User: What surface does this nanobody cover on its target, a DUF5678 domain-containing protein from unclassified Candidatus Altiarchaeales?

Target: MEKTQKWREVMSKYVPEDFRYREYEGGYAVIIDKDVKFVPKDGDVVGTLEKIRSECPEKIPKLIKLHRG

Starting nanobody: QVQLQESGGGLVQAGGSLRLSCAASGRTFSRYSMGWFRQAPGKEREFVATINPSGSSTYYTDSVKGRFTISRDNAKNTVYLQMNSLKPDDTAVYYCAAANGFPLYGGRASLYDYWGQGTQVTVSS

A model of the two together, with the target as the first chain:
Amino acid sequence: MEKTQKWREVMSKYVPEDFRYREYEGGYAVIIDKDVKFVPKDGDVVGTLEKIRSECPEKIPKLIKLHRG
Amino acid sequence: QVQLQESGGGLVQAGGSLRLSCAASGRTFSRYSMGWFRQAPGKEREFVATINPSGSSTYYTDSVKGRFTISRDNAKNTVYLQMNSLKPDDTAVYYCAAANGFPLYGGRASLYDYWGQGTQVTVSS
């Protein structure tokens, strides 16, 4: 309950107001600067982070778990 | 889970124009951010342009600003790159890409999930 409200507040800074999260819930959002990438629940979040770090080694991406509730 | 196919490449004289198309399979096209990248022989792939899901925001690499226009038609599941005032330096394989997310500012290839096979653009002097 509280976890779902917390991540939605954080994400509201990075996505359009009318964005629907439905098929991404249970997964992750990866944020780097103002850019956002969604990783589905069964997706390879570690591999995704490694690709981003290889491309942008001076940036530290923020990882947000999109809890269903 | 989306398949992308570019078309419209070819040989063109410097100063000429080409319009690239990228057809997407799948009914969720309107949810993706779309981008164009290019790769010249012996060079790393570079960002060209990106467009958000609604088509309301676009970004371009500096070398194509004012010459290239990215657009999309969500009813046709297609993204376009209109390339005007072409230069020999624009010669490359052009790739269409789709992202689950909003890779608006960085031009970061690692943020795009799906890639087409590419279409060759050759600009002769």

Model: It covers exposed strands and neighbouring loops and helices, a mix of hydrophobic and charged side chains, mainly using CDR3. All structures and effects on binding here are computed, not measured. Numbering is sequential along each chain, not an antibody scheme.

User: Characterise the effect of Arg108Glu. This CDR3 arginine forms salt bridges with target Asp33 and Asp35 and rests against Ile32 and Cys56.

Model: Strongly unfavourable: predicted binding suffers badly, and no reliable pose emerges. The two aspartates probably repel the glutamate.

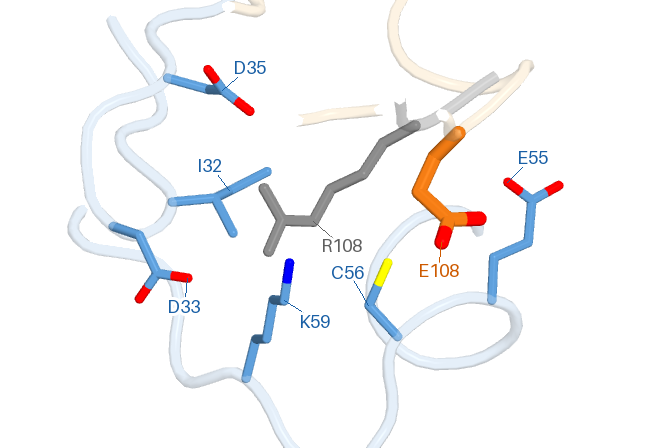
Arg108Glu near target Asp33 and Asp35, with the old side chain gray, the new orange and target residues blue. These views use one predicted model apiece and draw its polar contacts as dashes; the description keeps to bonds found in a majority of the models.

User: Estimate the effect of Phe102Tyr/Tyr105Arg/Ser110Ala. Phe102 lies against target Val15, Pro16, Phe19 and Phe38, Tyr105 against Lys34, and Ser110 hydrogen-bonds to Glu55.

Model: It likely impairs binding. Tyr102 loses target Phe38, Arg105 sits beside the similarly charged Lys34, and Ala110 holds Glu55 without a side-chain hydrogen bond. Any of these could contribute.

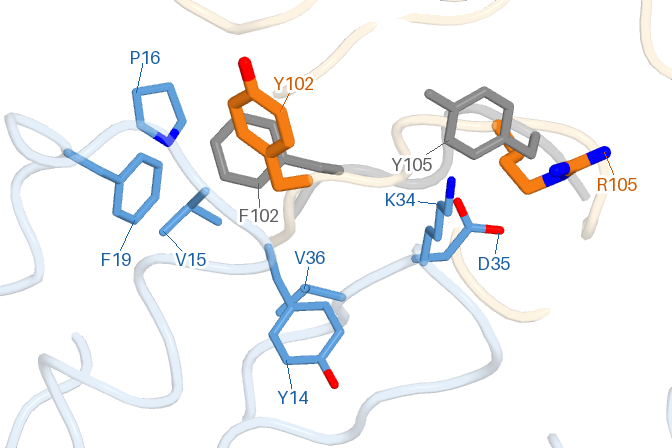
Phe102Tyr/Tyr105Arg with target Val15, Pro16, Phe19 and Lys34.

User: Would Arg31Phe give me a better binder? This CDR1 arginine pairs with target Glu23 and hydrogen-bonds to Tyr24.

Model: No, a worse one is predicted. The ring can replace neither polar interaction and only grazes target Arg20.

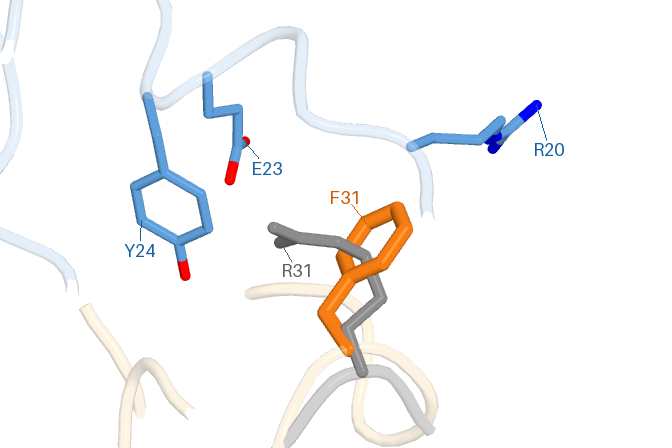
Arg31Phe with target Arg20, Glu23 and Tyr24.

User: Is binding impaired by Gly101Ala/Phe102Ile/Ser110Arg? Gly101 skims target Val36 to Phe38, Phe102 occupies the hydrophobic patch around Phe19, and Ser110 meets the helix bearing Glu55.

Model: Yes, severely, the prediction says, with no dependable pose. Losing the ring or crowding the helix could be responsible.

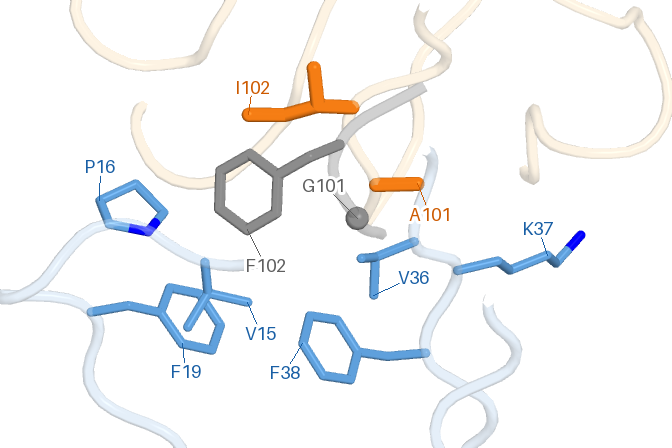
Gly101Ala/Phe102Ile laid onto the earlier pose, near target Phe19, Val36 and Phe38.

User: Gain, loss or no change from Gly101Asp/Leu111Phe? Gly101 makes little contact, while Leu111 touches target Asp35, Lys37 and Ile52.

Model: A predicted loss. Asp101 gains a salt bridge with target Lys37 and Phe111 adds Val36, but binder Asn100 loses its hydrogen bonds to Tyr24 and Phe38. The new contacts may come at their neighbour's expense.

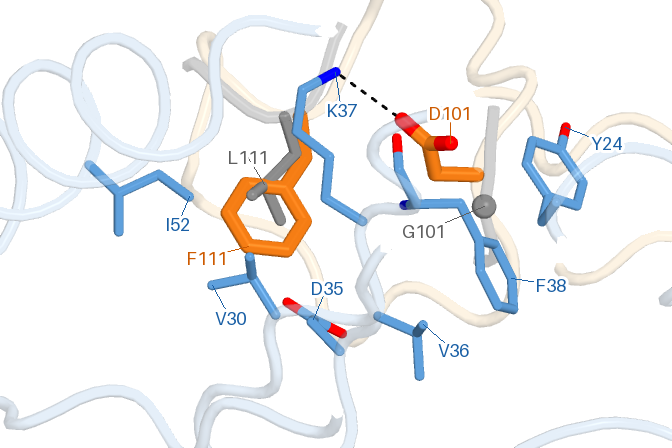
Gly101Asp/Leu111Phe with target Lys37, Phe38 and Ile52.

User: Characterise Ser110Lys alone. The serine nestles against target Lys51, Ile52 and Glu55.

Model: Very unfavourable in the prediction, which finds no convincing pose. Although target Glu55 offers an opposite charge, lysine is probably too long here, and Lys51 may repel it.

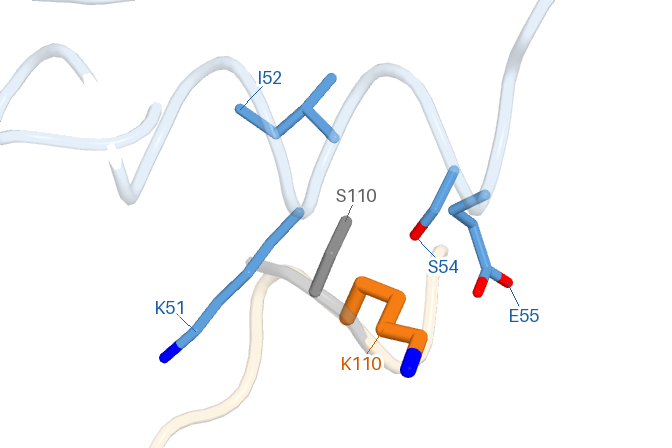
Ser110Lys with target Lys51, Ile52 and Glu55.

User: Estimate the effect of Tyr105Glu/Arg108His/Ser110Lys. The original residues contact target Lys34, the aspartate pair and Glu55, respectively.

Model: It likely impairs binding greatly, leaving no trustworthy pose. Ser110Lys does that alone, so little can be inferred about the others.

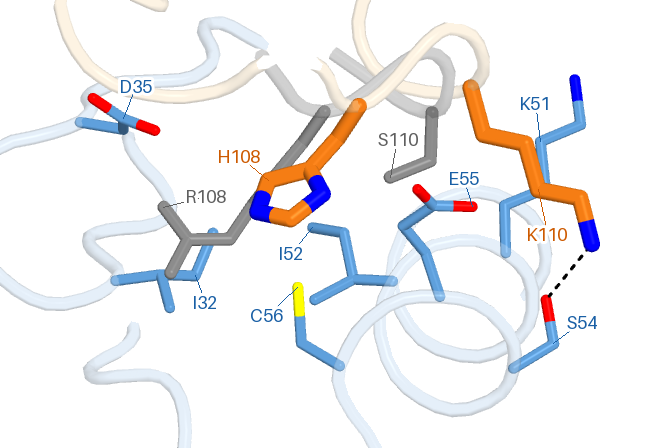
Arg108His/Ser110Lys with target Asp35, Lys51 and Glu55.

User: Would Ala109Val give me a better binder? The alanine's backbone hydrogen-bonds to target Glu55.

Model: Yes, a better one is predicted, and it becomes the parent sequence. That bond persists, while binder Arg108 gains contact with target Glu55 and Phe102 with Val36. Valine adds no contact itself, so its branched side chain may steady the loop.

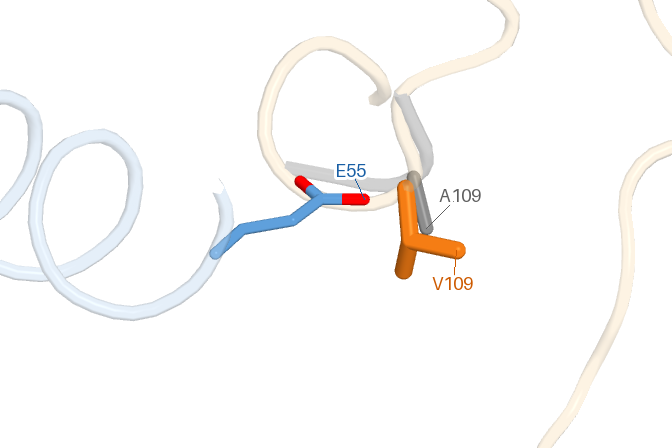
Ala109Val beside target Glu55.

User: Is binding impaired by Arg31Leu, which replaces the salt-bridge partner of target Glu23?

Model: Yes, it is predicted to weaken. Leucine touches target Glu23 but cannot complement its charge, the likely cost.

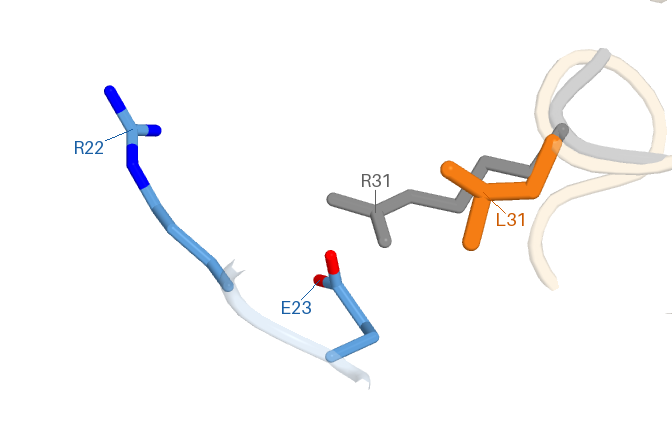
Arg31Leu with target Arg22 and Glu23.

User: Gain, loss or no change from Arg31Gly/Phe102Ser/Arg108Leu? The arginines pair with target Glu23, Asp33 and Asp35, and the ring covers the hydrophobic patch.

Model: A computed loss. Those salt bridges vanish, and Ser102 keeps only its backbone hydrogen bond to target Val36. How the cost divides is unclear.

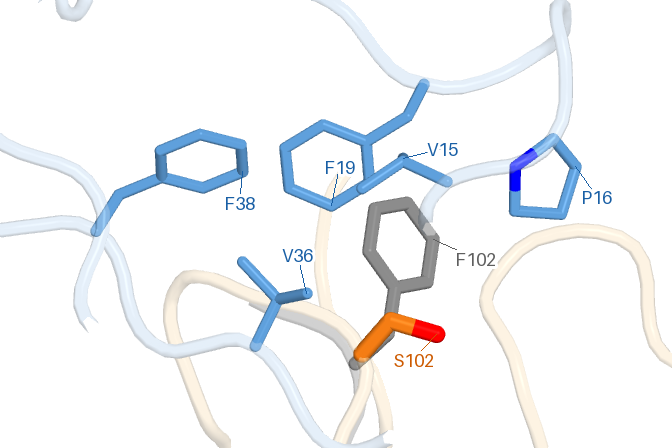
Phe102Ser with target Val15, Pro16, Phe19, Val36 and Phe38.

User: Characterise Arg31Tyr, again at the residue paired with target Glu23.

Model: Unfavourable: modelled binding suffers. Tyrosine lies against target Arg22 and Glu23 without a salt bridge. Like phenylalanine and leucine, it suggests that bulk cannot replace charge here.

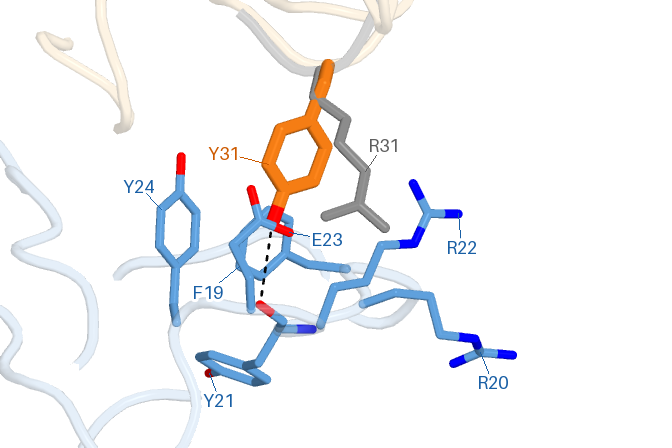
Arg31Tyr with target Arg22, Glu23 and Tyr24.

User: Estimate the effect of Arg108Ala, removing the side chain that bridges target Asp33 and Asp35.

Model: It likely impairs binding. Alanine merely brushes target Glu55 and Cys56, and binder Leu111 loses Ile52. Removing the charge apparently costs less than reversing it.

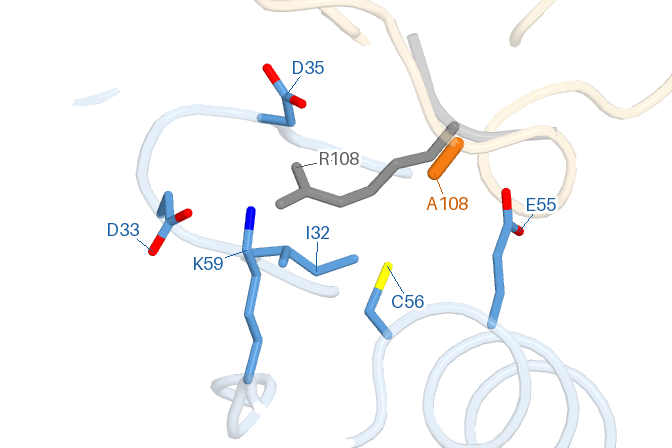
Arg108Ala with target Asp33, Asp35, Glu55 and Cys56.

User: Would Val109Asn/Ser110Asn give me a better binder? Both current residues hydrogen-bond to target Glu55.

Model: No, a far worse one is predicted, without a credible pose. Asn110 may crowd the helix, though neither substitution is isolated.

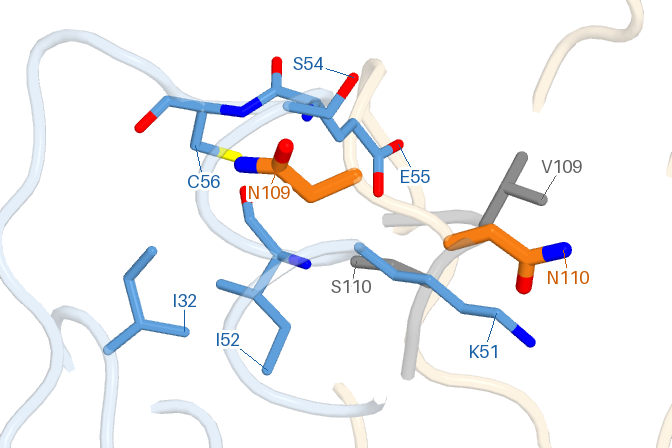
Val109Asn/Ser110Asn laid onto the earlier pose, near target Lys51, Ile52 and Glu55.

User: Is binding impaired by Thr28Ser? This CDR1 threonine has no consistent target contact.

Model: No, predicted binding is about the same. Serine makes no lasting contact either, which probably explains the tolerance. The parent sequence keeps threonine.

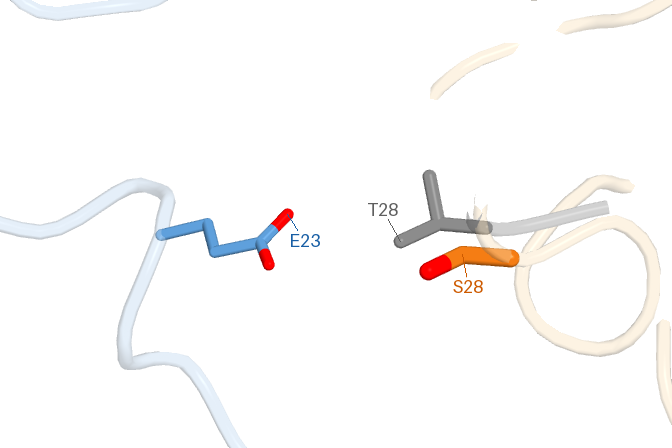
Thr28Ser with target Glu23.

User: Gain, loss or no change from Arg108Phe/Asp113Gln? Arg108 pairs with the target's aspartates, and Asp113 with its Lys37.

Model: A large predicted loss, and the pose becomes uncertain. Neutralising both sides of this charge pattern is a plausible cause.

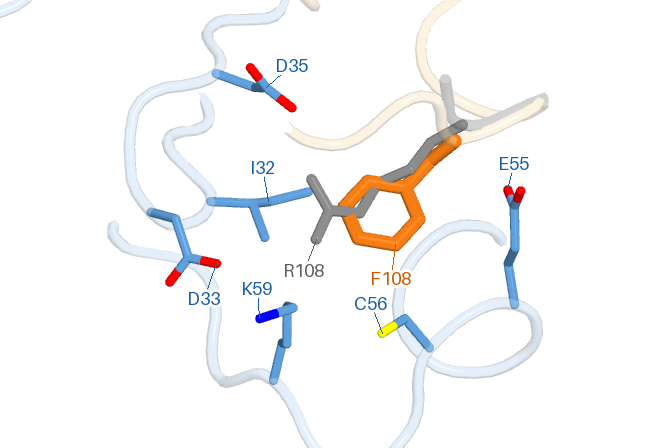
Arg108Phe with target Ile32, Asp33 and Asp35.

User: Characterise Phe102Tyr/Pro103Leu. Phe102 covers the hydrophobic patch and bonds backbone to backbone with target Val36, which Pro103 only grazes, along with Asp35.

Model: Strongly favourable: predicted binding improves greatly, making this the parent sequence. The pose shifts. Tyr102 lies against target Pro16, Phe19, Tyr24 and Phe38, and its backbone now pairs with Phe38, replacing binder Asn100. Leu103 rests on target Lys37. In CDR2, Ser54 and Ser56 gain hydrogen bonds to target Asp18, and binder Tyr59 gains one to Lys34.

Removing proline may let the loop realign along the strand. Tyr102 also appears in an earlier, weaker variant, and neither substitution can take sole credit.

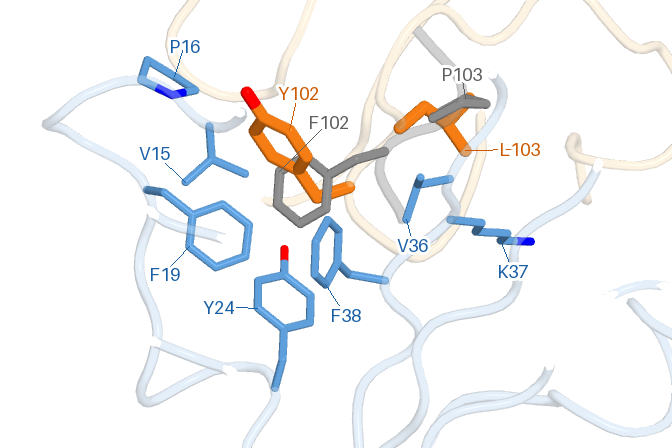
Phe102Tyr/Pro103Leu, with the old binder laid onto the new pose, near target Phe19, Tyr24, Lys37 and Phe38.

User: Estimate the effect of Ser54Arg/Gly101Lys/Ser110Asn. The serines hydrogen-bond to target Asp18 and Glu55, while Gly101 skims Tyr24, Phe38 and Pro40.

Model: It likely impairs binding severely, and no pose is reliable. All three enlarge small interface residues, so crowding is plausible.

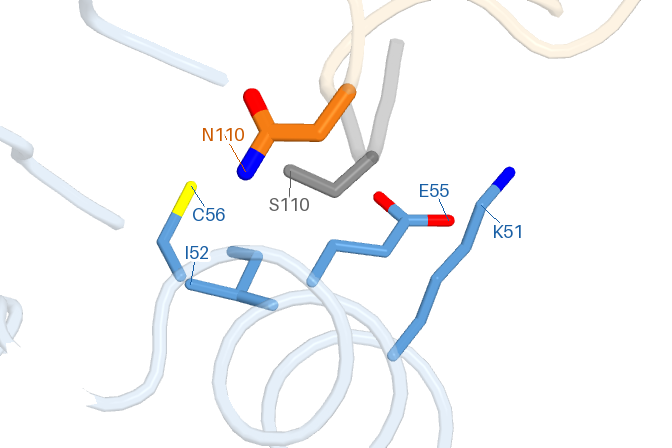
Ser110Asn with target Lys51, Ile52 and Glu55.

User: Would Asn100Leu/Val109Thr/Ser110Ala give me a better binder? Asn100 now only brushes the target around Pro40, Val109 grazes Glu55, and Ser110 hydrogen-bonds to Glu55.

Model: Yes, a better one is predicted, and it is carried forward. Leu100 settles against target Pro40, Thr109 hydrogen-bonds to Glu55, and Ala110 stays against the helix, bonding to Glu55 through its backbone. Threonine may make up for serine's lost hydroxyl, but the gain belongs to the set.

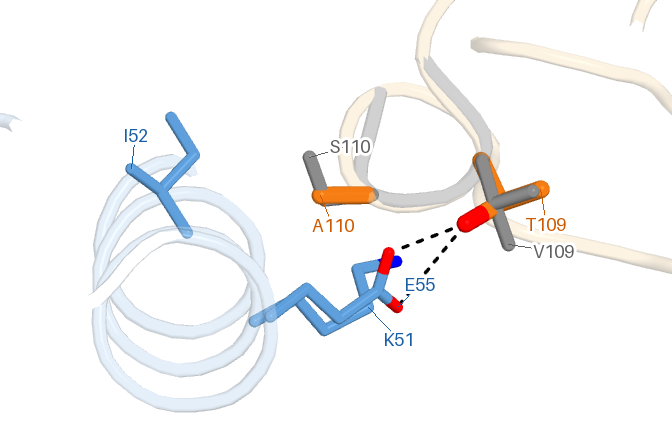
Val109Thr/Ser110Ala with target Lys51, Ile52 and Glu55.

User: Which design is best overall, and what does this target want?

Model: That latest variant, which differs from the start by Asn100Leu/Phe102Tyr/Pro103Leu/Ala109Thr/Ser110Ala. It has a confidently modelled interface and is predicted to bind far better.

Final nanobody: QVQLQESGGGLVQAGGSLRLSCAASGRTFSRYSMGWFRQAPGKEREFVATINPSGSSTYYTDSVKGRFTISRDNAKNTVYLQMNSLKPDDTAVYYCAAALGYLLYGGRTALYDYWGQGTQVTVSS

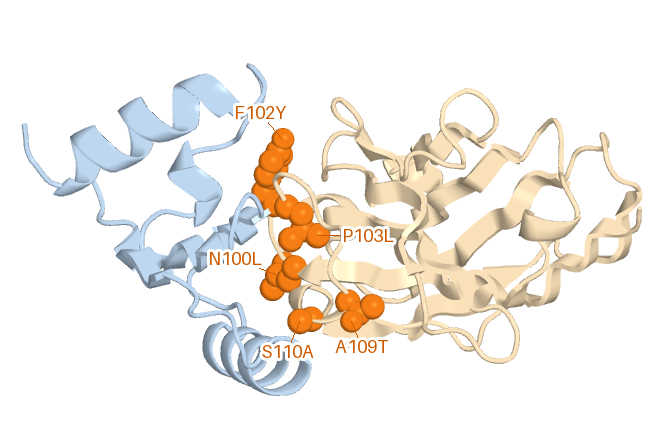
The final complex, with the target pale blue, the binder pale orange and side chains that differ from the start as orange spheres.

The predictions favor a CDR3 whose backbone hydrogen-bonds along the target strand from Asp35 to Phe38. They favor an aromatic ring at binder position 102 over the patch around Phe19, with leucines at 100, 103, 104 and 111 providing flanking hydrophobic contact.

Around this core they favor matched charges: binder Arg108 for target Asp33 and Asp35, Arg31 for Glu23 and Asp42, and Asp113 for Lys37 and Lys51. Small hydroxyl side chains at binder positions 54 and 56 suit target Asp18, while a branched residue at 109 and a small one at 110 suit the helix around Glu55.

They disfavor replacing either arginine, especially with an acid at 108, and putting anything larger than serine at 110. Enlarging Gly101 also looks risky, though that evidence comes only from combined substitutions.